A phenylalanine on one helix of the target, flanked by isoleucines and acidic side chains, gives this site a hydrophobic centre with a charged rim. The target is a Dam-replacing protein HTH domain-containing protein from Eubacteriales, possibly a single domain of it, and the binder is a 122-residue nanobody. All structures and outcomes here are computed predictions, untested by experiment.

Target sequence: MSTLNRNTWIEDVFDCLIKIEGAIFSLDDVYQFETHLSKLHPNNRNVKAKIRQQLQFLRDDGKLEFVNDYGTYRKLF

Starting nanobody: QVQLVESGGGLVQAGGSLRLSCAASGRTDRIIIMGWFRQAPGKERDIVAAISVRDGSTYYADSVKGRFTISRDNAKNTVYLQMNSLKPEDTAVYYCNALSLRGDGDTTDSSWGQGTQVTVSS

In silico complex, binder last:
Amino acid sequence: MSTLNRNTWIEDVFDCLIKIEGAIFSLDDVYQFETHLSKLHPNNRNVKAKIRQQLQFLRDDGKLEFVNDYGTYRKLF
Amino acid sequence: QVQLVESGGGLVQAGGSLRLSCAASGRTDRIIIMGWFRQAPGKERDIVAAISVRDGSTYYADSVKGRFTISRDNAKNTVYLQMNSLKPEDTAVYYCNALSLRGDGDTTDSSWGQGTQVTVSS
């Protein structure tokens, strides 16, 4: 049996977010992890789009909020 | 379902120290982040510190950076918050939080302890 969900996109994104300093961060801050995330998910052909999708899921799940409409977020986790 | 029990709160003089503990039980195999939040009277609950279960990376709110340290004992499923150089503004109920993956892995659930009071007198 493989380990429980330790390599899911949402866990990998959370680990990236926790490493960003401060409660407020930008989309570009998360994009700094693009190469790292690509290595973890080699079958994904558009890592930036997946990052944006995961951030939207986190916002909808109440773990992030938009500070503005221009890719600035606040950690609520 | 994850149950969290905080301990270690109390009354302390400004400049003093406290160590909070949070023991997790139940379905702990899905926990990805554990952390501490605090809520002062009349204020919203705010993040204080968090730690990644997988790699031990930590995050601290600016107001506590350099004074508080979060750590985790993997063998005991317990996180700690070492609180040094305490100030009256640190007075709050401190809540342990665990963030777990839901079954399909696209969303998360939060579990919360009942809270432990920290009071810092001048």

Residues are numbered sequentially along each chain, without an antibody numbering scheme. The central phenylalanine is target Phe14, which meets the binder's CDR1 and CDR3 loops. Each round alters the baseline, the best design so far, and is compared with it.

## Round 1: position 108

Valine is tried in place of Thr108, a CDR3 residue that rests against target Ile10 and hydrogen-bonds to target Asp61. The variant is a far poorer predicted binder, with no reliable docking. Valine keeps threonine's shape but lacks its hydroxyl, so the lost hydrogen bond is the likely cause.

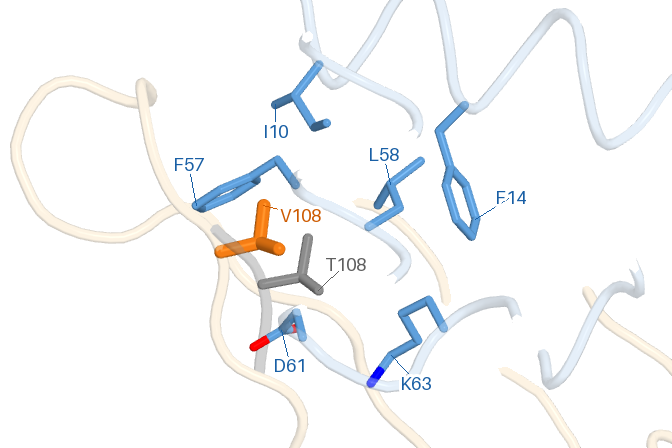
Valine in place of Thr108 near target Ile10 and Asp61, with the old side chain gray, the new one orange and target residues blue. Dashes in these pictures mark polar contacts in a single prediction; the text goes by what most predictions agree on, which may be fewer bonds.

## Round 2: position 101

Phenylalanine goes in place of Leu101 in CDR3, which only grazes target Thr8, Ile10 and Glu11. The modelled interface deteriorates sharply, and the binder's placement becomes uncertain. A rigid aromatic ring may be too bulky for this edge of the site.

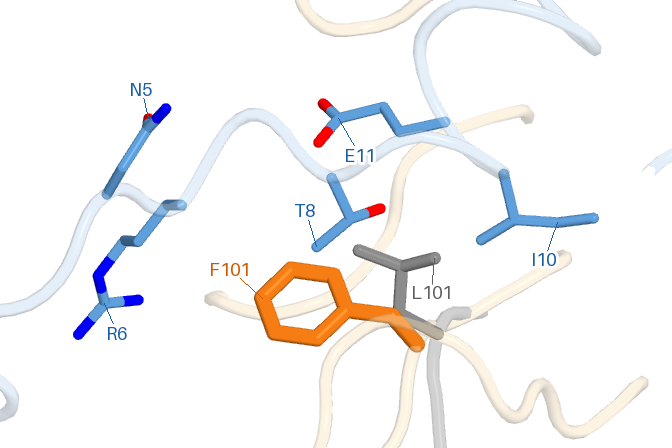
Phenylalanine in place of Leu101, beside target Thr8, Ile10 and Glu11.

## Round 3: positions 29 and 54

This round puts isoleucine in place of Asp29 (CDR1) and histidine in place of Arg54 (CDR2). Asp29 has no steady target contact, while Arg54 forms salt bridges with target Glu11, Asp12 and Asp15. The pair is predicted to be very damaging, leaving no dependable complex. Short, mostly neutral histidine would serve that acidic cluster poorly, although either substitution could contribute.

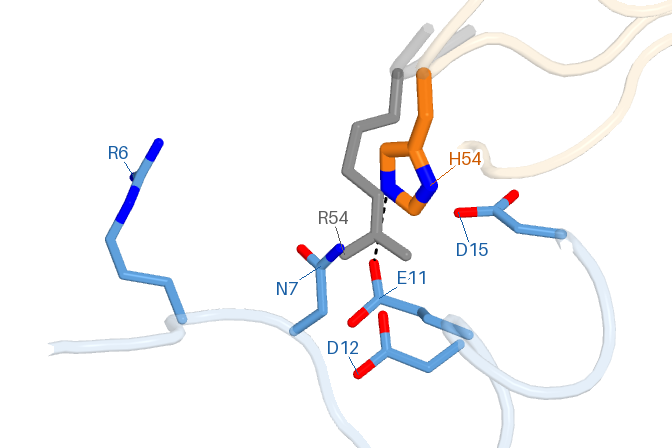
Histidine in place of Arg54, with target Glu11, Asp12 and Asp15.

## Round 4: position 50

Leucine stands in place of Ala50, a CDR2 residue in slight contact with target Ile18. Predicted binding falls steeply, and no clear binding mode emerges. The gap here probably has too little room for leucine, even though the surroundings are hydrophobic.

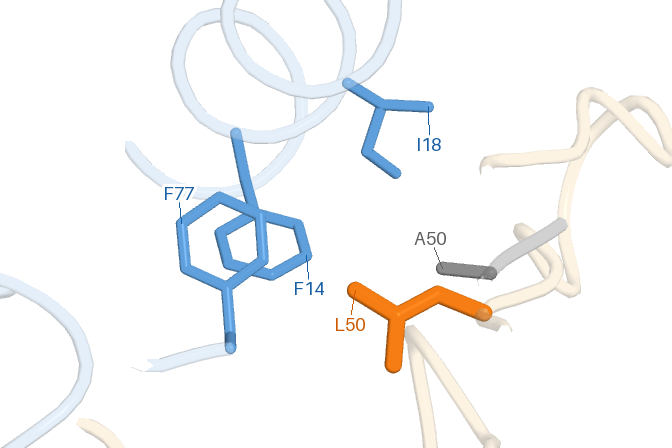
Leucine in place of Ala50, near target Phe14, Ile18 and Phe77.

## Round 5: position 108

Isoleucine is tried in place of Thr108, the neighbour of target Ile10 and Asp61. The result is a much poorer predicted binder that cannot be placed reliably. As with valine, added hydrocarbon apparently cannot compensate for the hydroxyl's bond to Asp61.

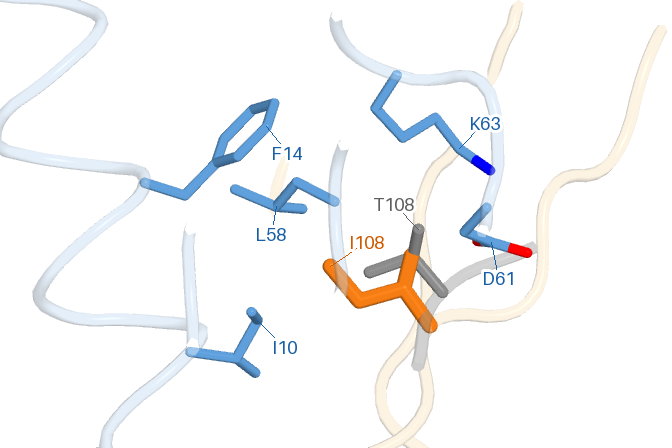
Isoleucine in place of Thr108, among target Ile10, Phe14 and Asp61.

## Round 6: positions 33 and 55

Aspartate goes in place of Ile33 (CDR1), and glutamine in place of Asp55 (CDR2). Ile33 lies against target Phe14 and Phe77, and Asp55 pairs with target Lys19 while sitting near the like-charged target Asp15. The modelled interface deteriorates severely and loses its defined arrangement. Burying a charge against aromatic rings and removing a salt bridge are both plausible causes, which this round cannot separate.

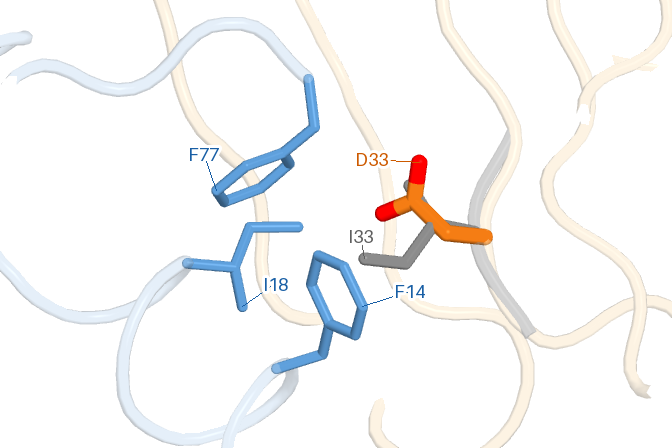
Aspartate in place of Ile33, overlaid on the earlier pose with target Phe14, Ile18 and Phe77.

## Round 7: position 52

Asparagine is put in place of Ser52, which hydrogen-bonds from CDR2 to target Asp15. The substitution is predicted to be highly damaging, and docking becomes unreliable. Asparagine can also donate hydrogen bonds, so its greater size is the likelier problem.

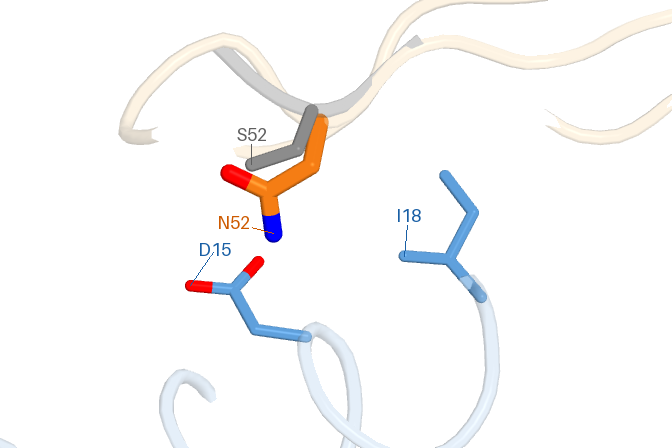
Asparagine in place of Ser52, overlaid on the earlier pose with target Asp15 and Ile18.

## Round 8: position 29

Serine is tried in place of Asp29, which makes no consistent contact with the target. This variant is a poorer predicted binder, and its position on the target is uncertain. The contacts do not explain the loss, though an effect on the shape of CDR1 is possible.

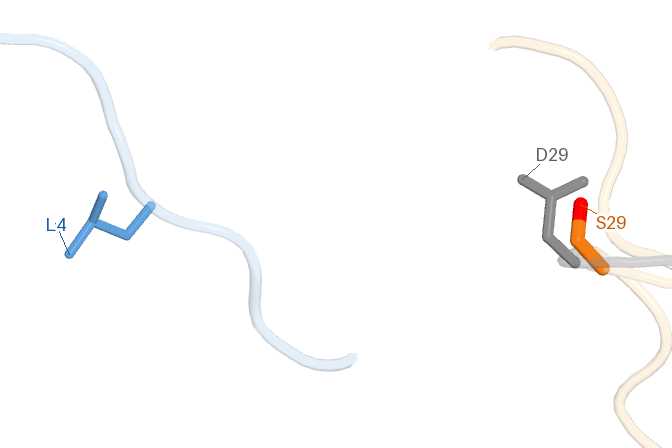
Serine in place of Asp29, near target Leu4.

## Round 9: positions 30 and 107

Leucine goes in place of Arg30 (CDR1), and serine in place of Thr107 (CDR3). The old residues brush target Leu4 and Ile10, respectively. The modelled interface improves, and both substitutions enter the baseline. Leu30 lightly touches target Arg6, Ser107 skims target Ile10 and Asp61, and binder Asp106 now leans on target Phe57. Removing a positive charge near Arg6 may help, as may a resettled CDR3, but neither substitution can be credited alone.

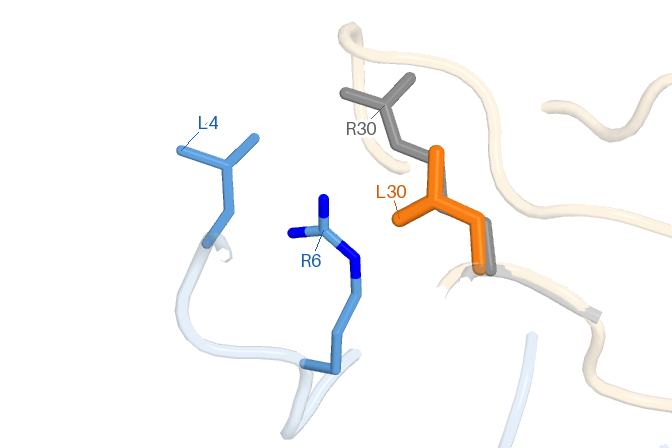
Leucine in place of Arg30, with target Leu4 and Arg6.

## Round 10: positions 54 and 59

Histidine in place of Arg54 is combined with leucine in place of Tyr59, also in CDR2. Arg54 engages the target's acidic cluster, while Tyr59 contacts target Ile18, Gly22 and Lys75 and hydrogen-bonds to the backbone of target Ala23. The combination is a far poorer predicted binder, without a trustworthy docking. Losing the salt bridges, the tyrosine's ring and hydroxyl, or both could account for this.

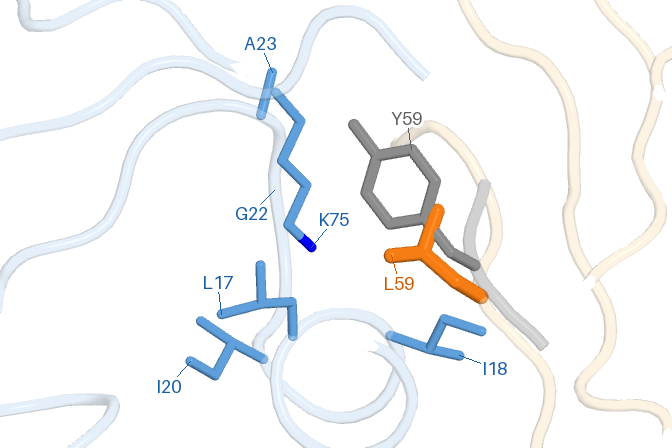
Leucine in place of Tyr59, among target Ile18, Gly22, Ala23 and Lys75.

## Round 11: position 108

Tryptophan is tried in place of Thr108, which in the current baseline hydrogen-bonds to target Asp61 through both backbone and side chain. Predicted binding drops heavily, and the complex is left unresolved. The large ring removes the hydroxyl and probably crowds the site as well.

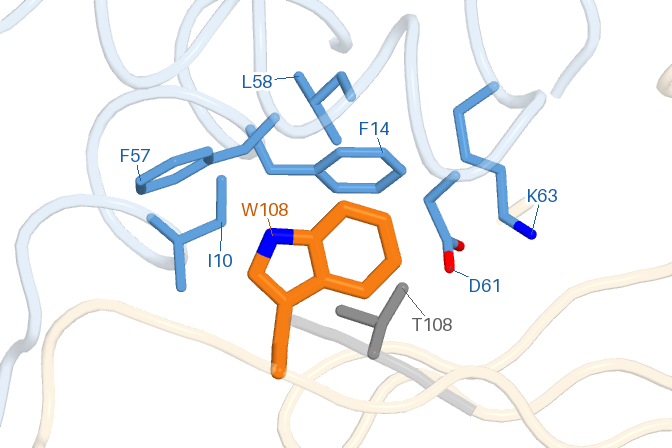
Tryptophan in place of Thr108, near target Ile10, Phe57, Asp61 and Lys63.

## Round 12: position 108

Alanine goes in place of Thr108, the hydrogen-bonding partner of target Asp61. The modelled interface deteriorates greatly, with no settled orientation. Alanine is too small to crowd anything, which points to the missing hydroxyl as the fault shared by all the replacements here.

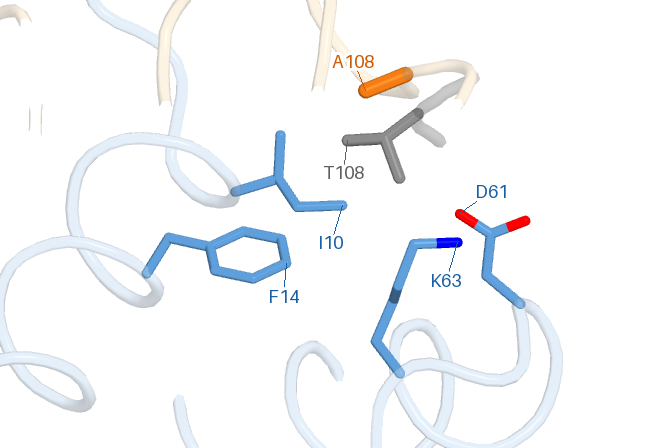
Alanine in place of Thr108, overlaid on the earlier pose with target Ile10 and Asp61.

## Round 13: position 57

Arginine is put in place of Ser57, a CDR2 residue lying against target Lys19. The change is predicted to be severely damaging, and no convincing complex forms in the model. A long, positive side chain probably both crowds and repels the lysine.

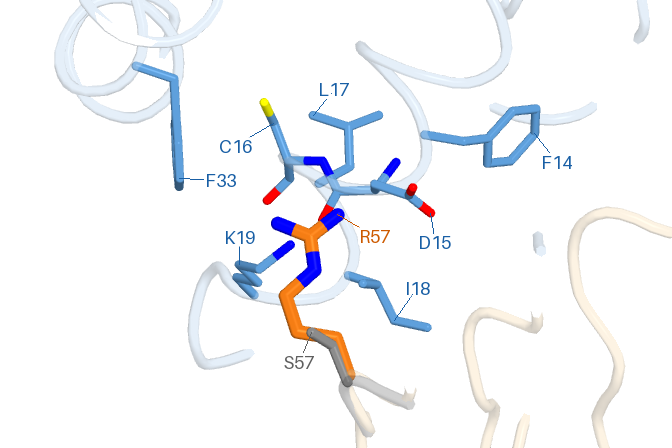
Arginine in place of Ser57, overlaid on the earlier pose with target Asp15, Ile18 and Lys19.

## Round 14: position 106

Asparagine goes in place of Asp106, the CDR3 residue resting on target Phe57. This yields a better predicted binder, which becomes the baseline. Asn106 keeps the same contact, so the gain may arise because a neutral amide is easier to hold against an aromatic ring than a carboxylate.

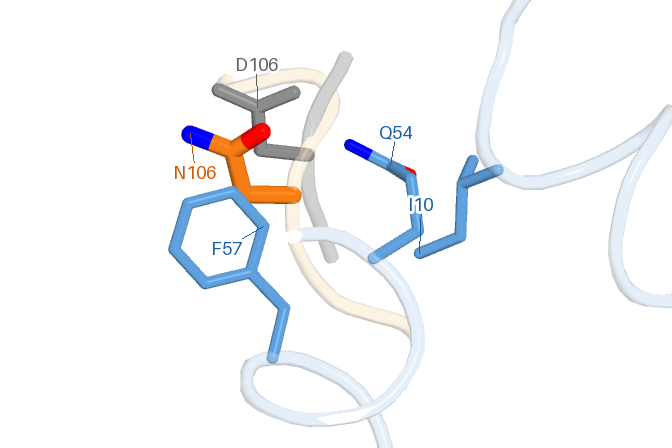
Asparagine in place of Asp106, with target Ile10, Gln54 and Phe57.

## Round 15: positions 51 and 52

In CDR2, glutamine is tried in place of Ile51 and lysine in place of Ser52. Ile51 has only marginal contact with target Ile18, and Ser52 hydrogen-bonds to target Asp15. Together they give a much poorer predicted binder of uncertain placement. Lysine may be too long despite its complementary charge, in line with the asparagine result, but Gln51 could also disturb the loop.

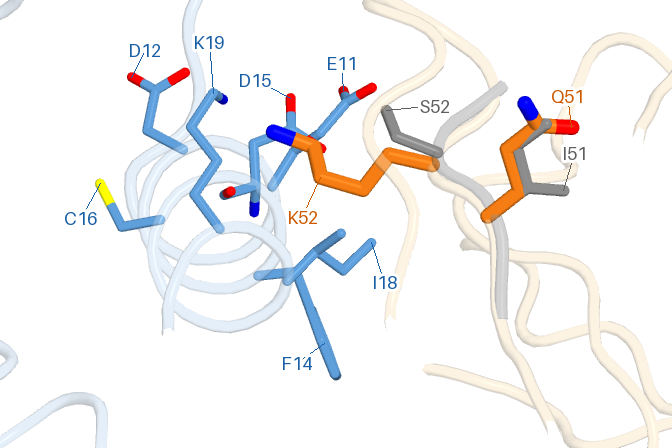
Lysine in place of Ser52 and glutamine in place of Ile51, overlaid on the earlier pose with target Asp15 and Ile18.

## Round 16: positions 33 and 52

Valine goes in place of Ile33, and alanine in place of Ser52. Ile33 contacts target Phe14, Ile18 and Phe77, while Ser52 bonds to target Asp15. The pair is predicted to be advantageous and is carried forward.

Val33 retains Phe14 and Ile18, and Ala52 only grazes Asp15 and Ile18. Binder Ile31 and Arg54 gain hydrogen bonds to target Arg6, and binder Tyr59 shifts from target Ala23 to Phe77, while binder Ile32 leaves Phe14. Smaller side chains may let the loops reseat, though their separate effects are unknown. The serine's hydrogen bond appears dispensable in this setting.

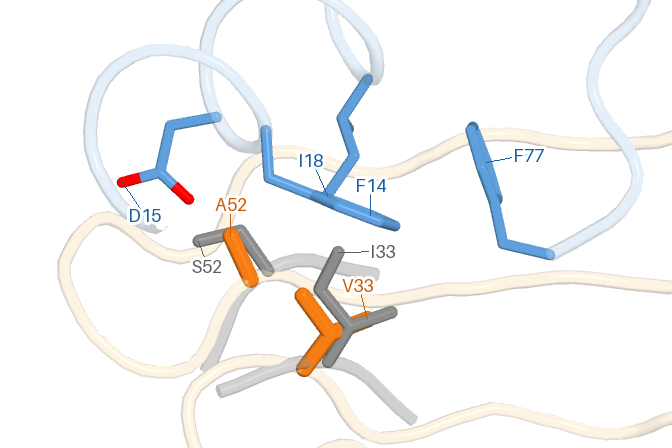
Valine in place of Ile33 and alanine in place of Ser52, with target Phe14, Asp15, Ile18 and Phe77.

## Round 17: position 101

Isoleucine is tried in place of Leu101, which now lies against target Leu4. The substitution is predicted to be tolerated, with no clear gain or loss, so the baseline keeps leucine. Ile101 contacts target Thr8 instead, suggesting that this edge accepts either aliphatic shape more readily than phenylalanine's ring.

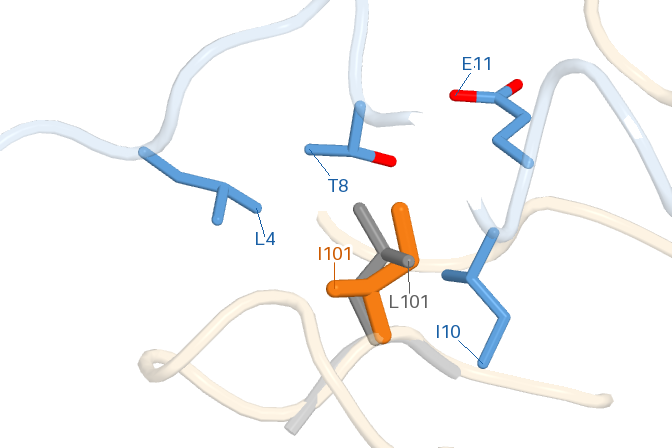
Isoleucine in place of Leu101, near target Leu4 and Thr8.

## Round 18: position 99

Isoleucine goes in place of Leu99, a CDR3 residue in contact with target Phe14 and Lys63. The modelled interface improves, and the substitution is kept. Ile99 has the same partners. Binder Leu101 gains contact with target Arg6, while Arg54 loses its bond to the Arg6 backbone and Tyr59 leaves target Phe77. These shifts do not clearly explain the gain, although branching nearer the backbone may steady CDR3.

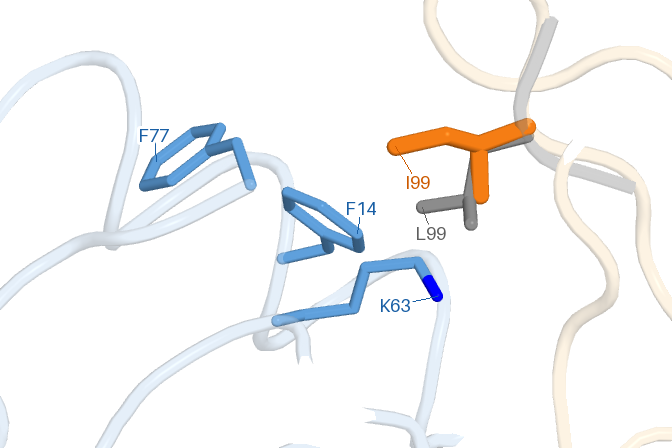
Isoleucine in place of Leu99, with target Phe14, Lys63 and Phe77.

## What the predictions favor

The best design overall comes from round 18 and is a far better predicted binder than the start, with a confidently modelled interface. It carries Leu30, Val33, Ala52, Ile99, Asn106 and Ser107.

Final nanobody: QVQLVESGGGLVQAGGSLRLSCAASGRTDLIIVMGWFRQAPGKERDIVAAIAVRDGSTYYADSVKGRFTISRDNAKNTVYLQMNSLKPEDTAVYYCNAISLRGDGNSTDSSWGQGTQVTVSS

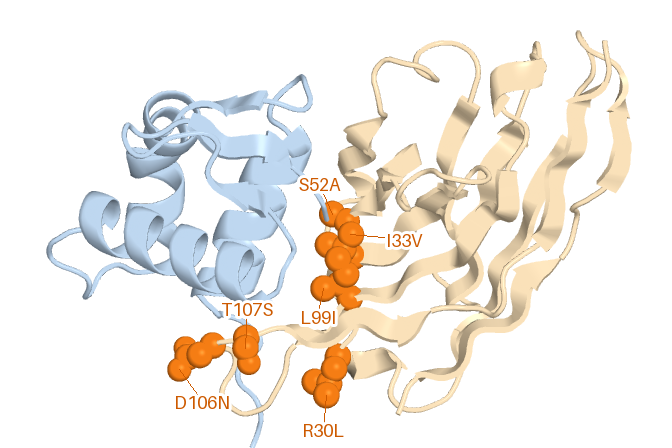
The final complex, with the target pale blue, the binder pale orange and side chains that differ from the start as orange spheres.

At the centre, the predictions favor modest aliphatic side chains: binder Val33 against target Phe14 and Ile18, and Ile99 against Phe14 and Lys63. The framework's Phe37 and Ile47 cover target Phe77, though neither is varied here. Position 101 suits leucine or isoleucine, and position 106 favors a neutral amide against target Phe57.

The best-supported polar requirement is Thr108, whose hydroxyl meets target Asp61. The favored design also keeps Arg54 at target Glu11, Asp12 and Asp15, Asp55 at target Lys19, and Tyr59 at target Lys75, although these three are changed only in paired substitutions. Binder Lys65 adds a salt bridge to target Glu21, and Asp29, whose replacement by serine is predicted to be damaging, ends with a backbone hydrogen bond to target Arg6.

The predictions argue against larger side chains at binder positions 50 and 52, an aromatic ring at 101, a long positive side chain at 57 and loss of the hydroxyl at 108. Charge at 33 is probably also best avoided. Overall, they favor compact side chains around the hydrophobic centre, with the salt bridges of the rim preserved.